# Reading a nanobody's interface with a DUF192 protein

The starting design is a nanobody (VHH) set against a DUF192 domain-containing protein from Acidimicrobiales. Every structure and outcome here is a computed prediction, with no laboratory measurement behind it.

Target: MALVPWLVRNGDVLASVETAATHRERRRGLIGRDPLDGVLRMRARSVHTFGMRVPIDVVTCVPTGASGYRVARVLTVVPRRVTRPSLTASVVFEAEAGSFRRWDVRAGDRLEVRGDD

Starting design: QVQLQESGGGLVQPGGSLRLSCAASGFTSSINIMGWFRQAPGKEREFVAASPTLTGSTNYADSVKGRFTISTDNAKNTVYLQMNSLNSGDTAVYYCAAYIFVYRNGKLEEGFKYWGQGTQVTVSS

Predicted complex (target, then binder):
């Protein structure tokens, strides 16, 4: 029975994780997708929202291991914007606006993706 | 120890709706995710829906998205599955399951460790 990967903070499960693995998927992010159940993970140093109709939440992370992350920034990004590229944060989680606030995700938090492969 | 009891199964016509319930008892504070699975005759058990208990976020199998809704009543330690627009492919025994995420002796013990006995859902014309 295959498990869906889960985003975890200190043993607390926050949401399911979908990964944008291809170059095209990373460029598009949440654009043109059906509503996401959880979060979208991608390797990226910047996020854009051209093509989005609504704001999204973005968490930028520094990888700390194979499945570990430290949160650098937590942002809500309105449509038709581009974030400044990060020199150190190379992984991004995108979610429906308000999601990371409801889950109280903050800069400095340690996250992990469980059930990844 | 956690006990799970499903209810709400039955016979329904195509296009109909049904609401399943699952009451949890015992050490329910140890549960990290509540989920629904199903098993049709001659098939392997498959994932239907799940929700982490802390956040209430949801995840659905593609085959049920837009038709099924998982929800919880934490005061009653109960999880629900609202099933709409049912078709014959939804006929199965539906199981409630609880996912545990616990460190013991530096080793992570995790998985769907507790299961209910199942409730039959039959969609027939």
């Amino acid at each position: 029975m295959a498990l869906v990967p889960w985003l975890v903070r200190n043993g607390d499960v926050l949401a399911s994780v979908e990964t944008a693995a291809t170059h095209r998927e990373r460029r598009r992010g949440l654009i043109g997708r059906d509503p996401l159940d959880g979060v979208l993970r991608m390797r990226a140093r910047s996020v854009h929202t051209f093509g989005m109709r609504v704001p999204i939440d973005v968490v930028t992370c520094v990888p700390t291991g194979a499945s570990g992350y430290r949160v650098a920034r937590v942002l809500t990004v309105v449509p038709r914007r581009v974030t400044r590229p990060s020199l150190t944060a190379s992984v991004v989680f995108e979610a429906e606006a308000g999601s990371f606030r409801r889950w109280d995700v903050r800069a400095g938090d340690r996250l992990e993706v469980r059930g990844d492969d | 120890q956690v006990q799970l009891q499903e209810s709400g199964g039955g016979l329904v016509q195509p296009g109909g709706s049904l609401r399943l319930s699952c009451a949890a008892s015992g050490f329910t504070s140890s549960i990290n995710i509540m989920g629904w699975f199903r098993q049709a005759p001659g098939k392997e058990r498959e994932f239907v829906a799940a929700s982490p208990t802390l956040t209430g976020s949801t995840n659905y199998a593609d085959s049920v998205k837009g038709r099924f809704t998982i929800s919880t009543d934490n005061a009653k330690n109960t999880v629900y599955l609202q099933m709409n627009s049912l078709n014959s492919g939804d006929t199965a025994v539906y199981y409630c399951a609880a996912y545990i995420f616990v460190y013991r002796n530096g080793k992570l013990e995790e998985g769907f460790k507790y299961w209910g006995q199942g409730t039959q859902v039959t969609v027939s014309s």

Numbering runs sequentially along each chain, without an antibody scheme. The binder's CDR2 lies along the target's strand from Asp12 to Ser16, while Ile33, Ala50 and Pro52 of the binder gather around target Trp6. CDR3 reaches target Leu3, Val8, Gly11 and Arg114, and the framework cradles target Met1.

Each variant carries substitutions in the binder and is compared with the working design, the best one so far.

## T58S and N59Y

True or false: these CDR2 substitutions are predicted to favor binding. False; they disfavor it, and the variant has no reliable placement. Thr58 only grazes the target, whereas Asn59 hydrogen-bonds to target Ser16. A bulky tyrosine may disrupt that bond, but neither change is tested alone.

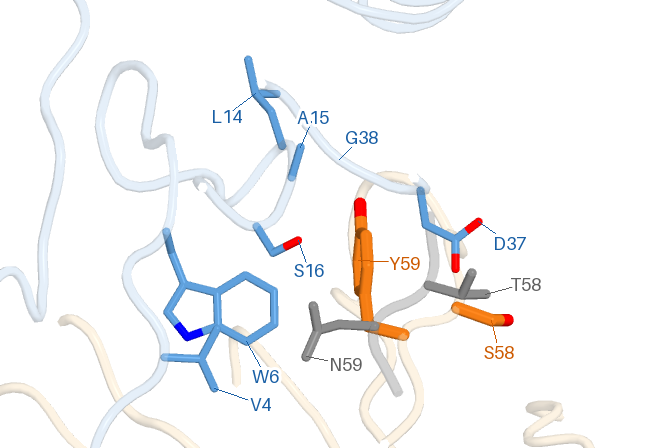
N59Y and T58S near target Ser16, Asp37 and Gly38, with old side chains gray, new ones orange and target residues blue. These views use one predicted model apiece and draw its polar contacts as dashes; some don't hold up in repeat predictions, and the text doesn't count them.

## E110Y

Does E110Y make the modelled binder stickier? No, less sticky. Glu110 in CDR3 forms a salt bridge with target Arg114, which neutral tyrosine cannot keep. The variant's position is uncertain, so whether the ring offers anything in exchange here is unknown.

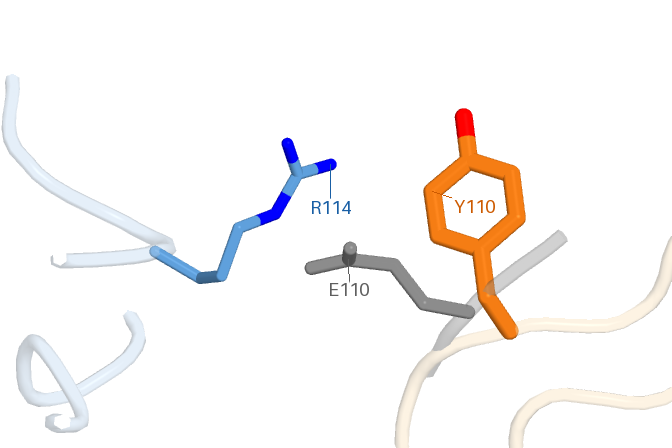
E110Y beside target Arg114, laid onto the earlier pose.

## A50S and S57Y

Does this CDR2 pair sacrifice predicted binding strength? Yes, and no dependable arrangement emerges. Ala50 rests against target Trp6, and Ser57 hydrogen-bonds to the backbone of target Leu14. Added polarity beside the tryptophan or added bulk at 57 could be responsible.

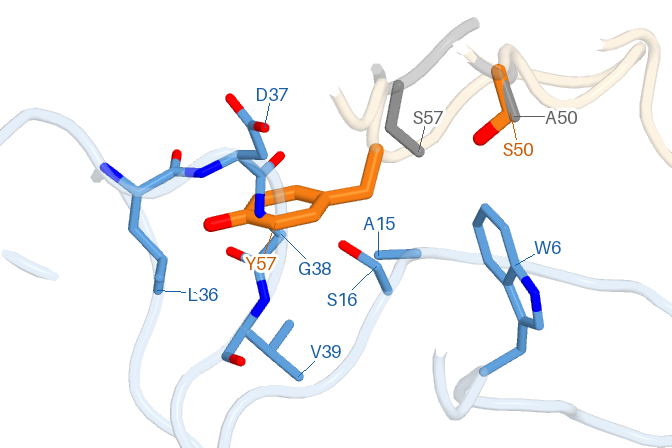
S57Y and A50S near target Trp6, Ala15 and Asp37, laid onto the earlier pose.

## A50V, T55V and S57P

Is predicted binding increased, decreased or unchanged? Decreased, with the binder's location left in doubt. Thr55 and Ser57 both hydrogen-bond to the backbone of target Leu14, and valine and proline lack their hydroxyls. Val50 also adds bulk beside target Trp6, so the cause is not isolated.

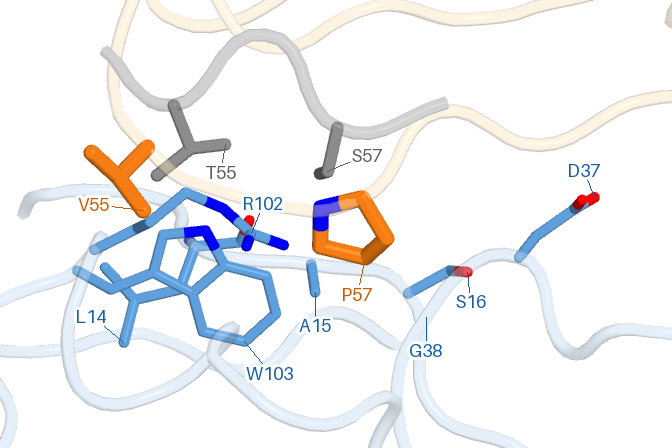
S57P and T55V near target Leu14 and Trp103, laid onto the earlier pose.

## S57Y and F101H

True or false: this pair should favor binding in the model. False; it disfavors binding and yields no trustworthy complex. Tyr57 again replaces a small hydrogen-bonding residue. In CDR3, the more polar histidine may be a poor substitute for Phe101 against target Val8, Gly11 and Arg114.

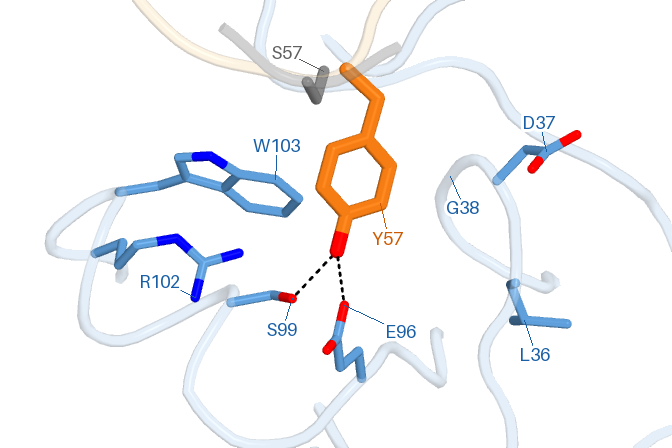
S57Y near target Asp37, Arg102 and Trp103.

## A50F, L108W and E110D

Is this variant predicted to be stickier? No, about equally sticky. Phe50 extends from target Trp6 to Val4 and Ser16. Trp108 keeps leucine's contact with target Arg114, adds Val8 and Gly11, and hydrogen-bonds to Glu112.

However, the shorter Asp110 loses the salt bridge, Ser57 loses its hydrogen bond, and Phe101 trades target Val8 and Arg114 for Trp6. Gains and losses may cancel, and the working design stays.

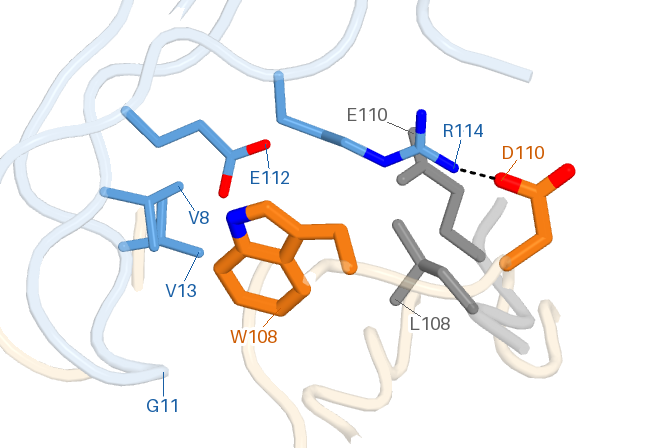
L108W and E110D near target Val8, Glu112 and Arg114, with the old binder laid onto the new pose.

## P52V

Does P52V sacrifice computed binding strength? No, strength improves greatly, and this becomes the working design. In CDR2, Val52 keeps proline's contacts with target Trp6 and Val13 and adds Leu14. The binder's Tyr99 now meets Trp6 too, although Ser57 gives up its bond to Leu14.

Valine's branched hydrocarbon probably fits this hydrophobic patch better, and removing proline's ring may let the backbone settle.

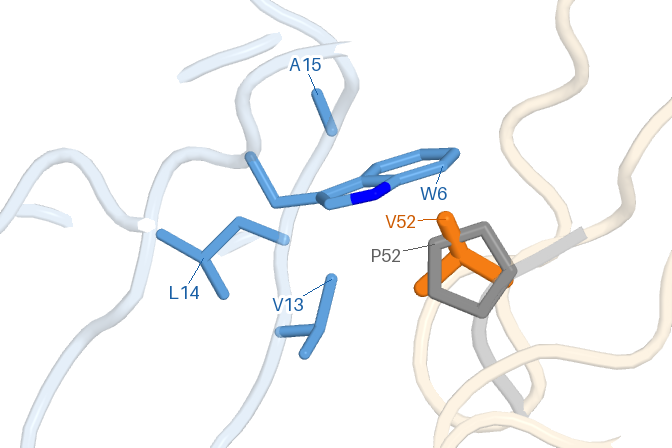
P52V against target Trp6, Val13 and Leu14.

## T55M

How does T55M affect predicted binding? It decreases sharply, and the binder cannot be placed with confidence. Thr55 hydrogen-bonds to the backbone of target Leu14 while nestling against Leu14 and Trp103. Methionine is longer and has no hydroxyl, so this single substitution suggests that the site needs a compact hydrogen-bond donor.

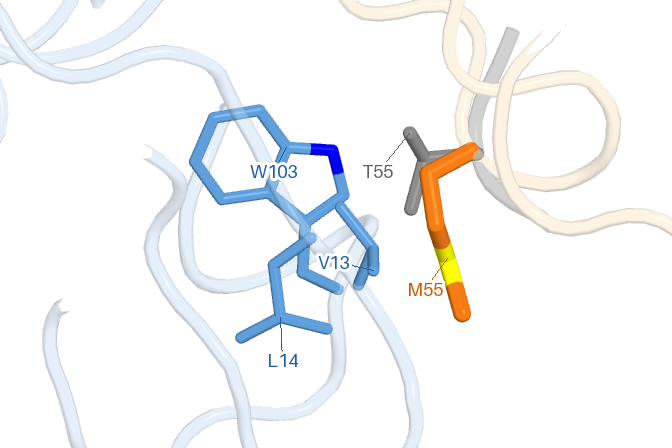
T55M near target Val13, Leu14 and Trp103.

## T58K and N59R

True or false: these substitutions favor computed binding. True, by a wide margin, and both are carried forward. Arg59 keeps asparagine's hydrogen bond to target Ser16 and contact with Asp37, then reaches Val4 and forms a salt bridge with Glu18. Lys58, like threonine, only brushes target Asp37 and Gly38.

Positive charge plausibly suits this acidic region. The contacts point to Arg59, though no variant separates the pair.

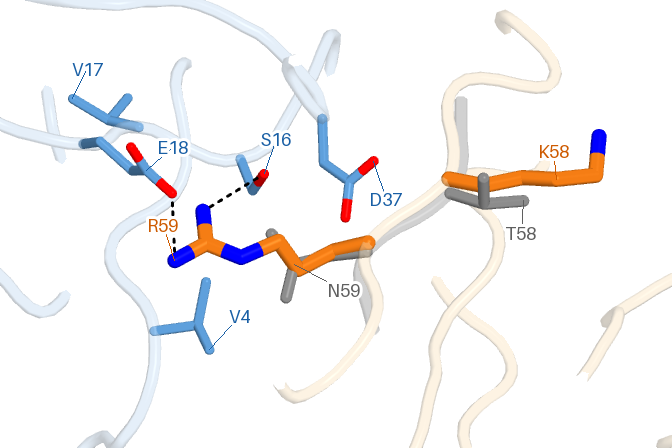
N59R and T58K near target Ser16, Glu18 and Asp37.

## S57K, L108Q and F112L

Do these make the modelled binder stickier? No, far less sticky. Lys57 keeps serine's contact with target Ala15, adds Trp103 and bonds to the Asp37 backbone, while Gln108 settles against target Glu112 and Arg114.

Yet Leu112 loses phenylalanine's hold on target Trp6, Tyr99 also leaves it, and Phe101 slips off target Gly11. Losing aromatic cover around Trp6 may outweigh the additions.

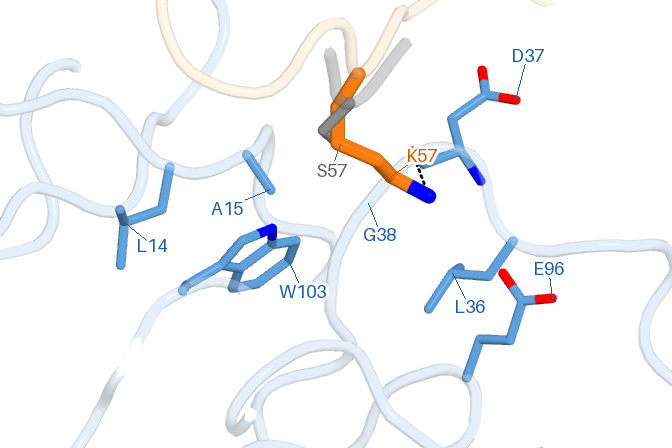
S57K near target Ala15, Asp37 and Trp103.

## L54R, S57A and R59N

Do these CDR2 substitutions sacrifice predicted strength? Yes, heavily, and no convincing pose remains. Leu54 lies against target Asp12 and Ser57 against Ala15. Arginine near an aspartate looks attractive, but returning to Asn59 gives up the long cation that reaches target Glu18. That is a likely cost, although all three changes could contribute.

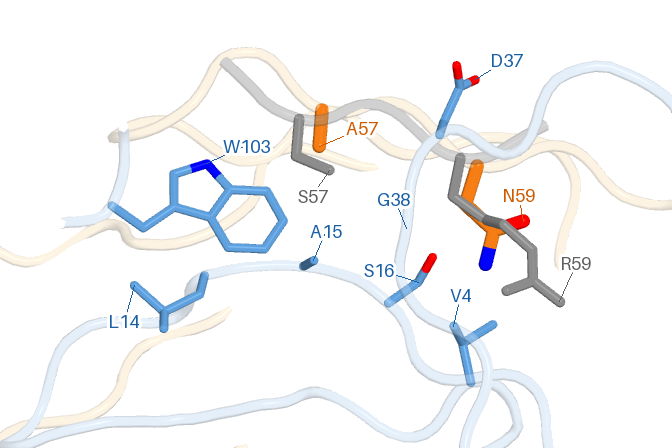
R59N and S57A near target Ala15, Ser16 and Asp37.

## A50S and R59K

Is modelled binding increased, decreased or unchanged? Greatly decreased. Ser50 retains little of alanine's contact with target Trp6. Lys59 still touches target Val4, Ser16 and Asp37, but loses the Ser16 hydrogen bond and Glu18 salt bridge. Charge alone may not replace arginine's broad, hydrogen-bonding tip, though Ser50 could share the blame.

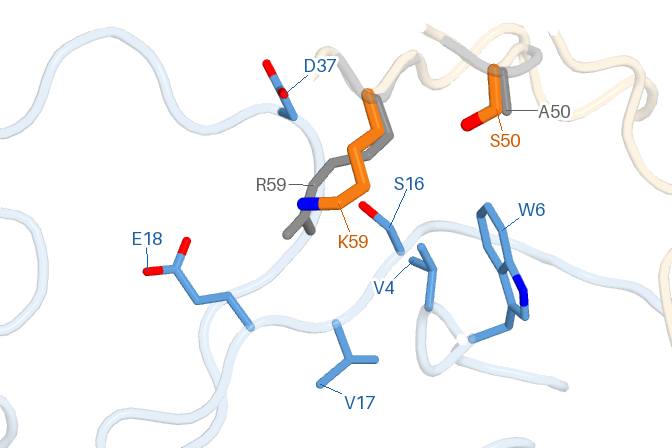
R59K and A50S near target Trp6, Ser16 and Glu18.

## V52I, L54R and R59N

True or false: this combination is expected to favor binding. False; it strongly disfavors binding, and the placement is unreliable. Isoleucine might crowd valine's niche among target Trp6, Val13 and Leu14. But Arg54 and Asn59 have already accompanied a large drop, so little can be concluded about Ile52.

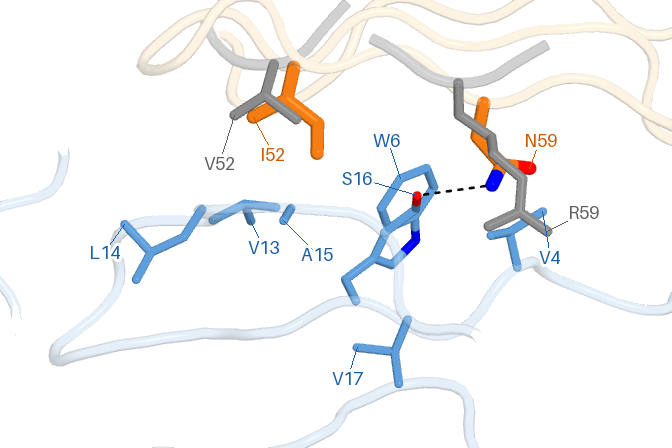
V52I and R59N near target Trp6, Val13 and Ser16.

## L54F and S57T

Does this pair make the binder stickier in prediction? No, less sticky. Phe54 keeps leucine's contact with target Asp12 and adds Leu14. Thr57 exchanges target Ala15 for Trp103 and a hydrogen bond to the Leu14 backbone. These contacts look reasonable and do not explain the decline.

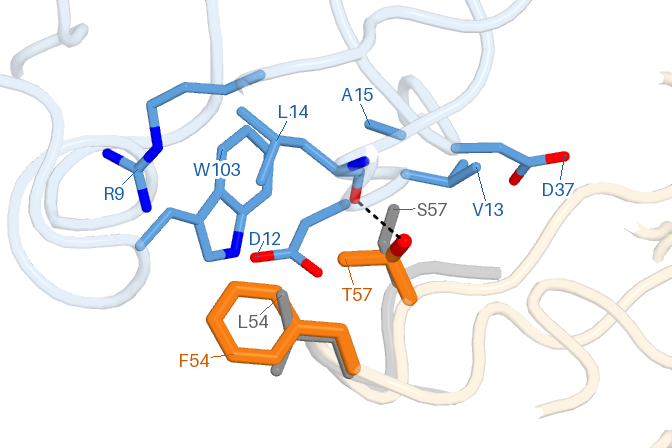
S57T and L54F near target Asp12, Leu14 and Trp103.

## K58R and R59E

Is computed binding strength sacrificed here? Yes, severely, with no settled position for the binder. Arg58 preserves the charge at a position that hardly meets the target. Glu59 reverses the charge beside target Glu18 and Asp37, making repulsion the likelier explanation.

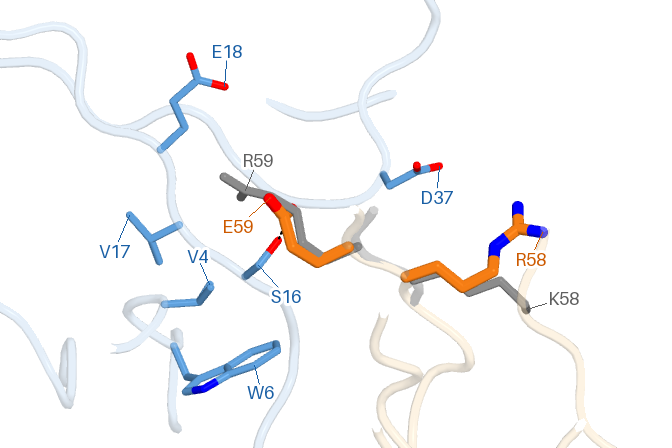
R59E and K58R near target Ser16, Glu18 and Asp37.

## Y99E, F101L and E110M

Do these CDR3 substitutions increase, decrease or preserve predicted binding? They decrease it. Glu99 keeps only a trace of tyrosine's contact with target Trp6. Leu101 moves from target Val8, Gly11 and Arg114 to Val13, and Met110 loses the salt bridge without finding a lasting partner. Leu108 picks up target Val8, apparently too little compensation.

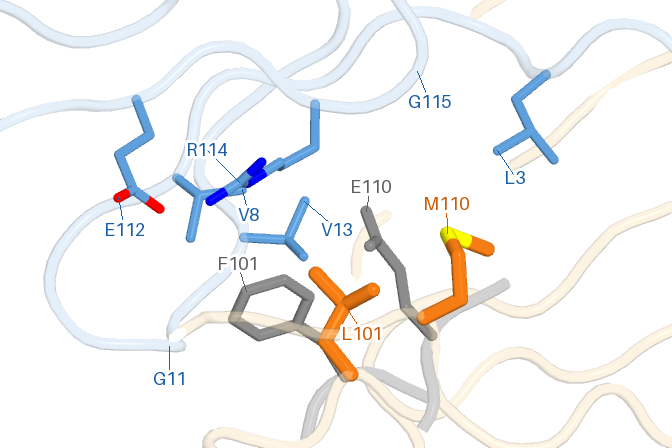
F101L and E110M near target Val8, Val13 and Arg114.

## F101Y

True or false: F101Y favors modelled binding. False; binding is essentially unaffected, and Phe101 stays. Tyrosine touches the same target residues, Val8, Gly11 and Arg114. Its hydroxyl gains no hydrogen bond to the target and seems merely tolerated.

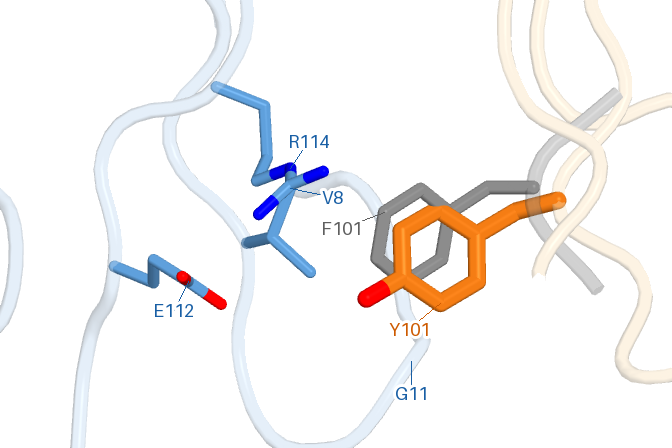
F101Y near target Val8, Gly11 and Arg114.

## L54I, F101M and E110Y

Is the binder predicted to be stickier with these? Yes, and all three are kept. Ile54 holds leucine's contact with target Asp12, and Met101 stays on target Val8 and Gly11 while releasing Arg114. Tyr110 replaces the salt bridge with a hydrogen bond to Arg114 and lies along the target's tail, Gly115 to Asp117, bonding to Asp117 through its backbone.

Further hydrogen bonds link Tyr99 to target Gly115, the Phe112 backbone to target Asp116, and Ser57 to target Asp37. Because E110Y alone weakened predicted binding in the starting design, its value probably depends on context. Met101 may make room for it, but that is untested.

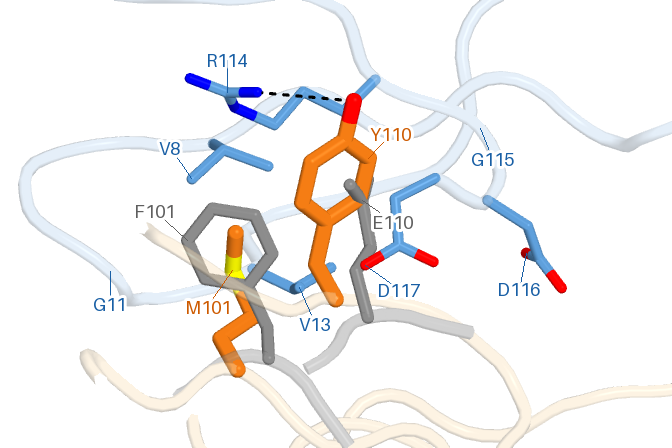
E110Y and F101M near target Val8, Arg114 and Asp117.

## What this target wants from a binder

The best design overall carries P52V, L54I, T58K, N59R, F101M and E110Y. Its modelled interface is confident, and its predicted binding far exceeds the start's.

Final design: QVQLQESGGGLVQPGGSLRLSCAASGFTSSINIMGWFRQAPGKEREFVAASVTITGSKRYADSVKGRFTISTDNAKNTVYLQMNSLNSGDTAVYYCAAYIMVYRNGKLEYGFKYWGQGTQVTVSS

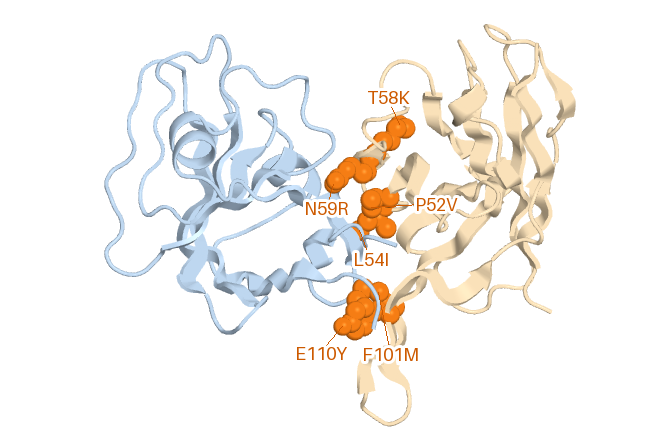
The final complex, with the target pale blue, the binder pale orange and side chains that differ from the start as orange spheres.

The predictions favor nonpolar cover over target Trp6 and Val13, supplied by the binder's Ile33, Ala50 and Val52, with aromatic Tyr99 and Phe112 joining in at Trp6. Val52 is the clearest single gain. They also favor the small hydroxyl side chain of Thr55 at the target's Leu14 backbone.

At binder position 59 they favor arginine, near target Ser16 and Asp37. Its Glu18 salt bridge is absent from the final model, so that pairing may be dispensable. In CDR3, they favor a hydrophobic residue at 101 against target Val8 and, alongside the other final substitutions, Tyr110 along the target's tail.

The best-supported substitution to avoid is T55M. Serine at 50, arginine at 54, replacements for Ser57 or Arg59, and loss of the ring at 99 or 112 all accompany weaker predicted binding, though only in combination with other changes.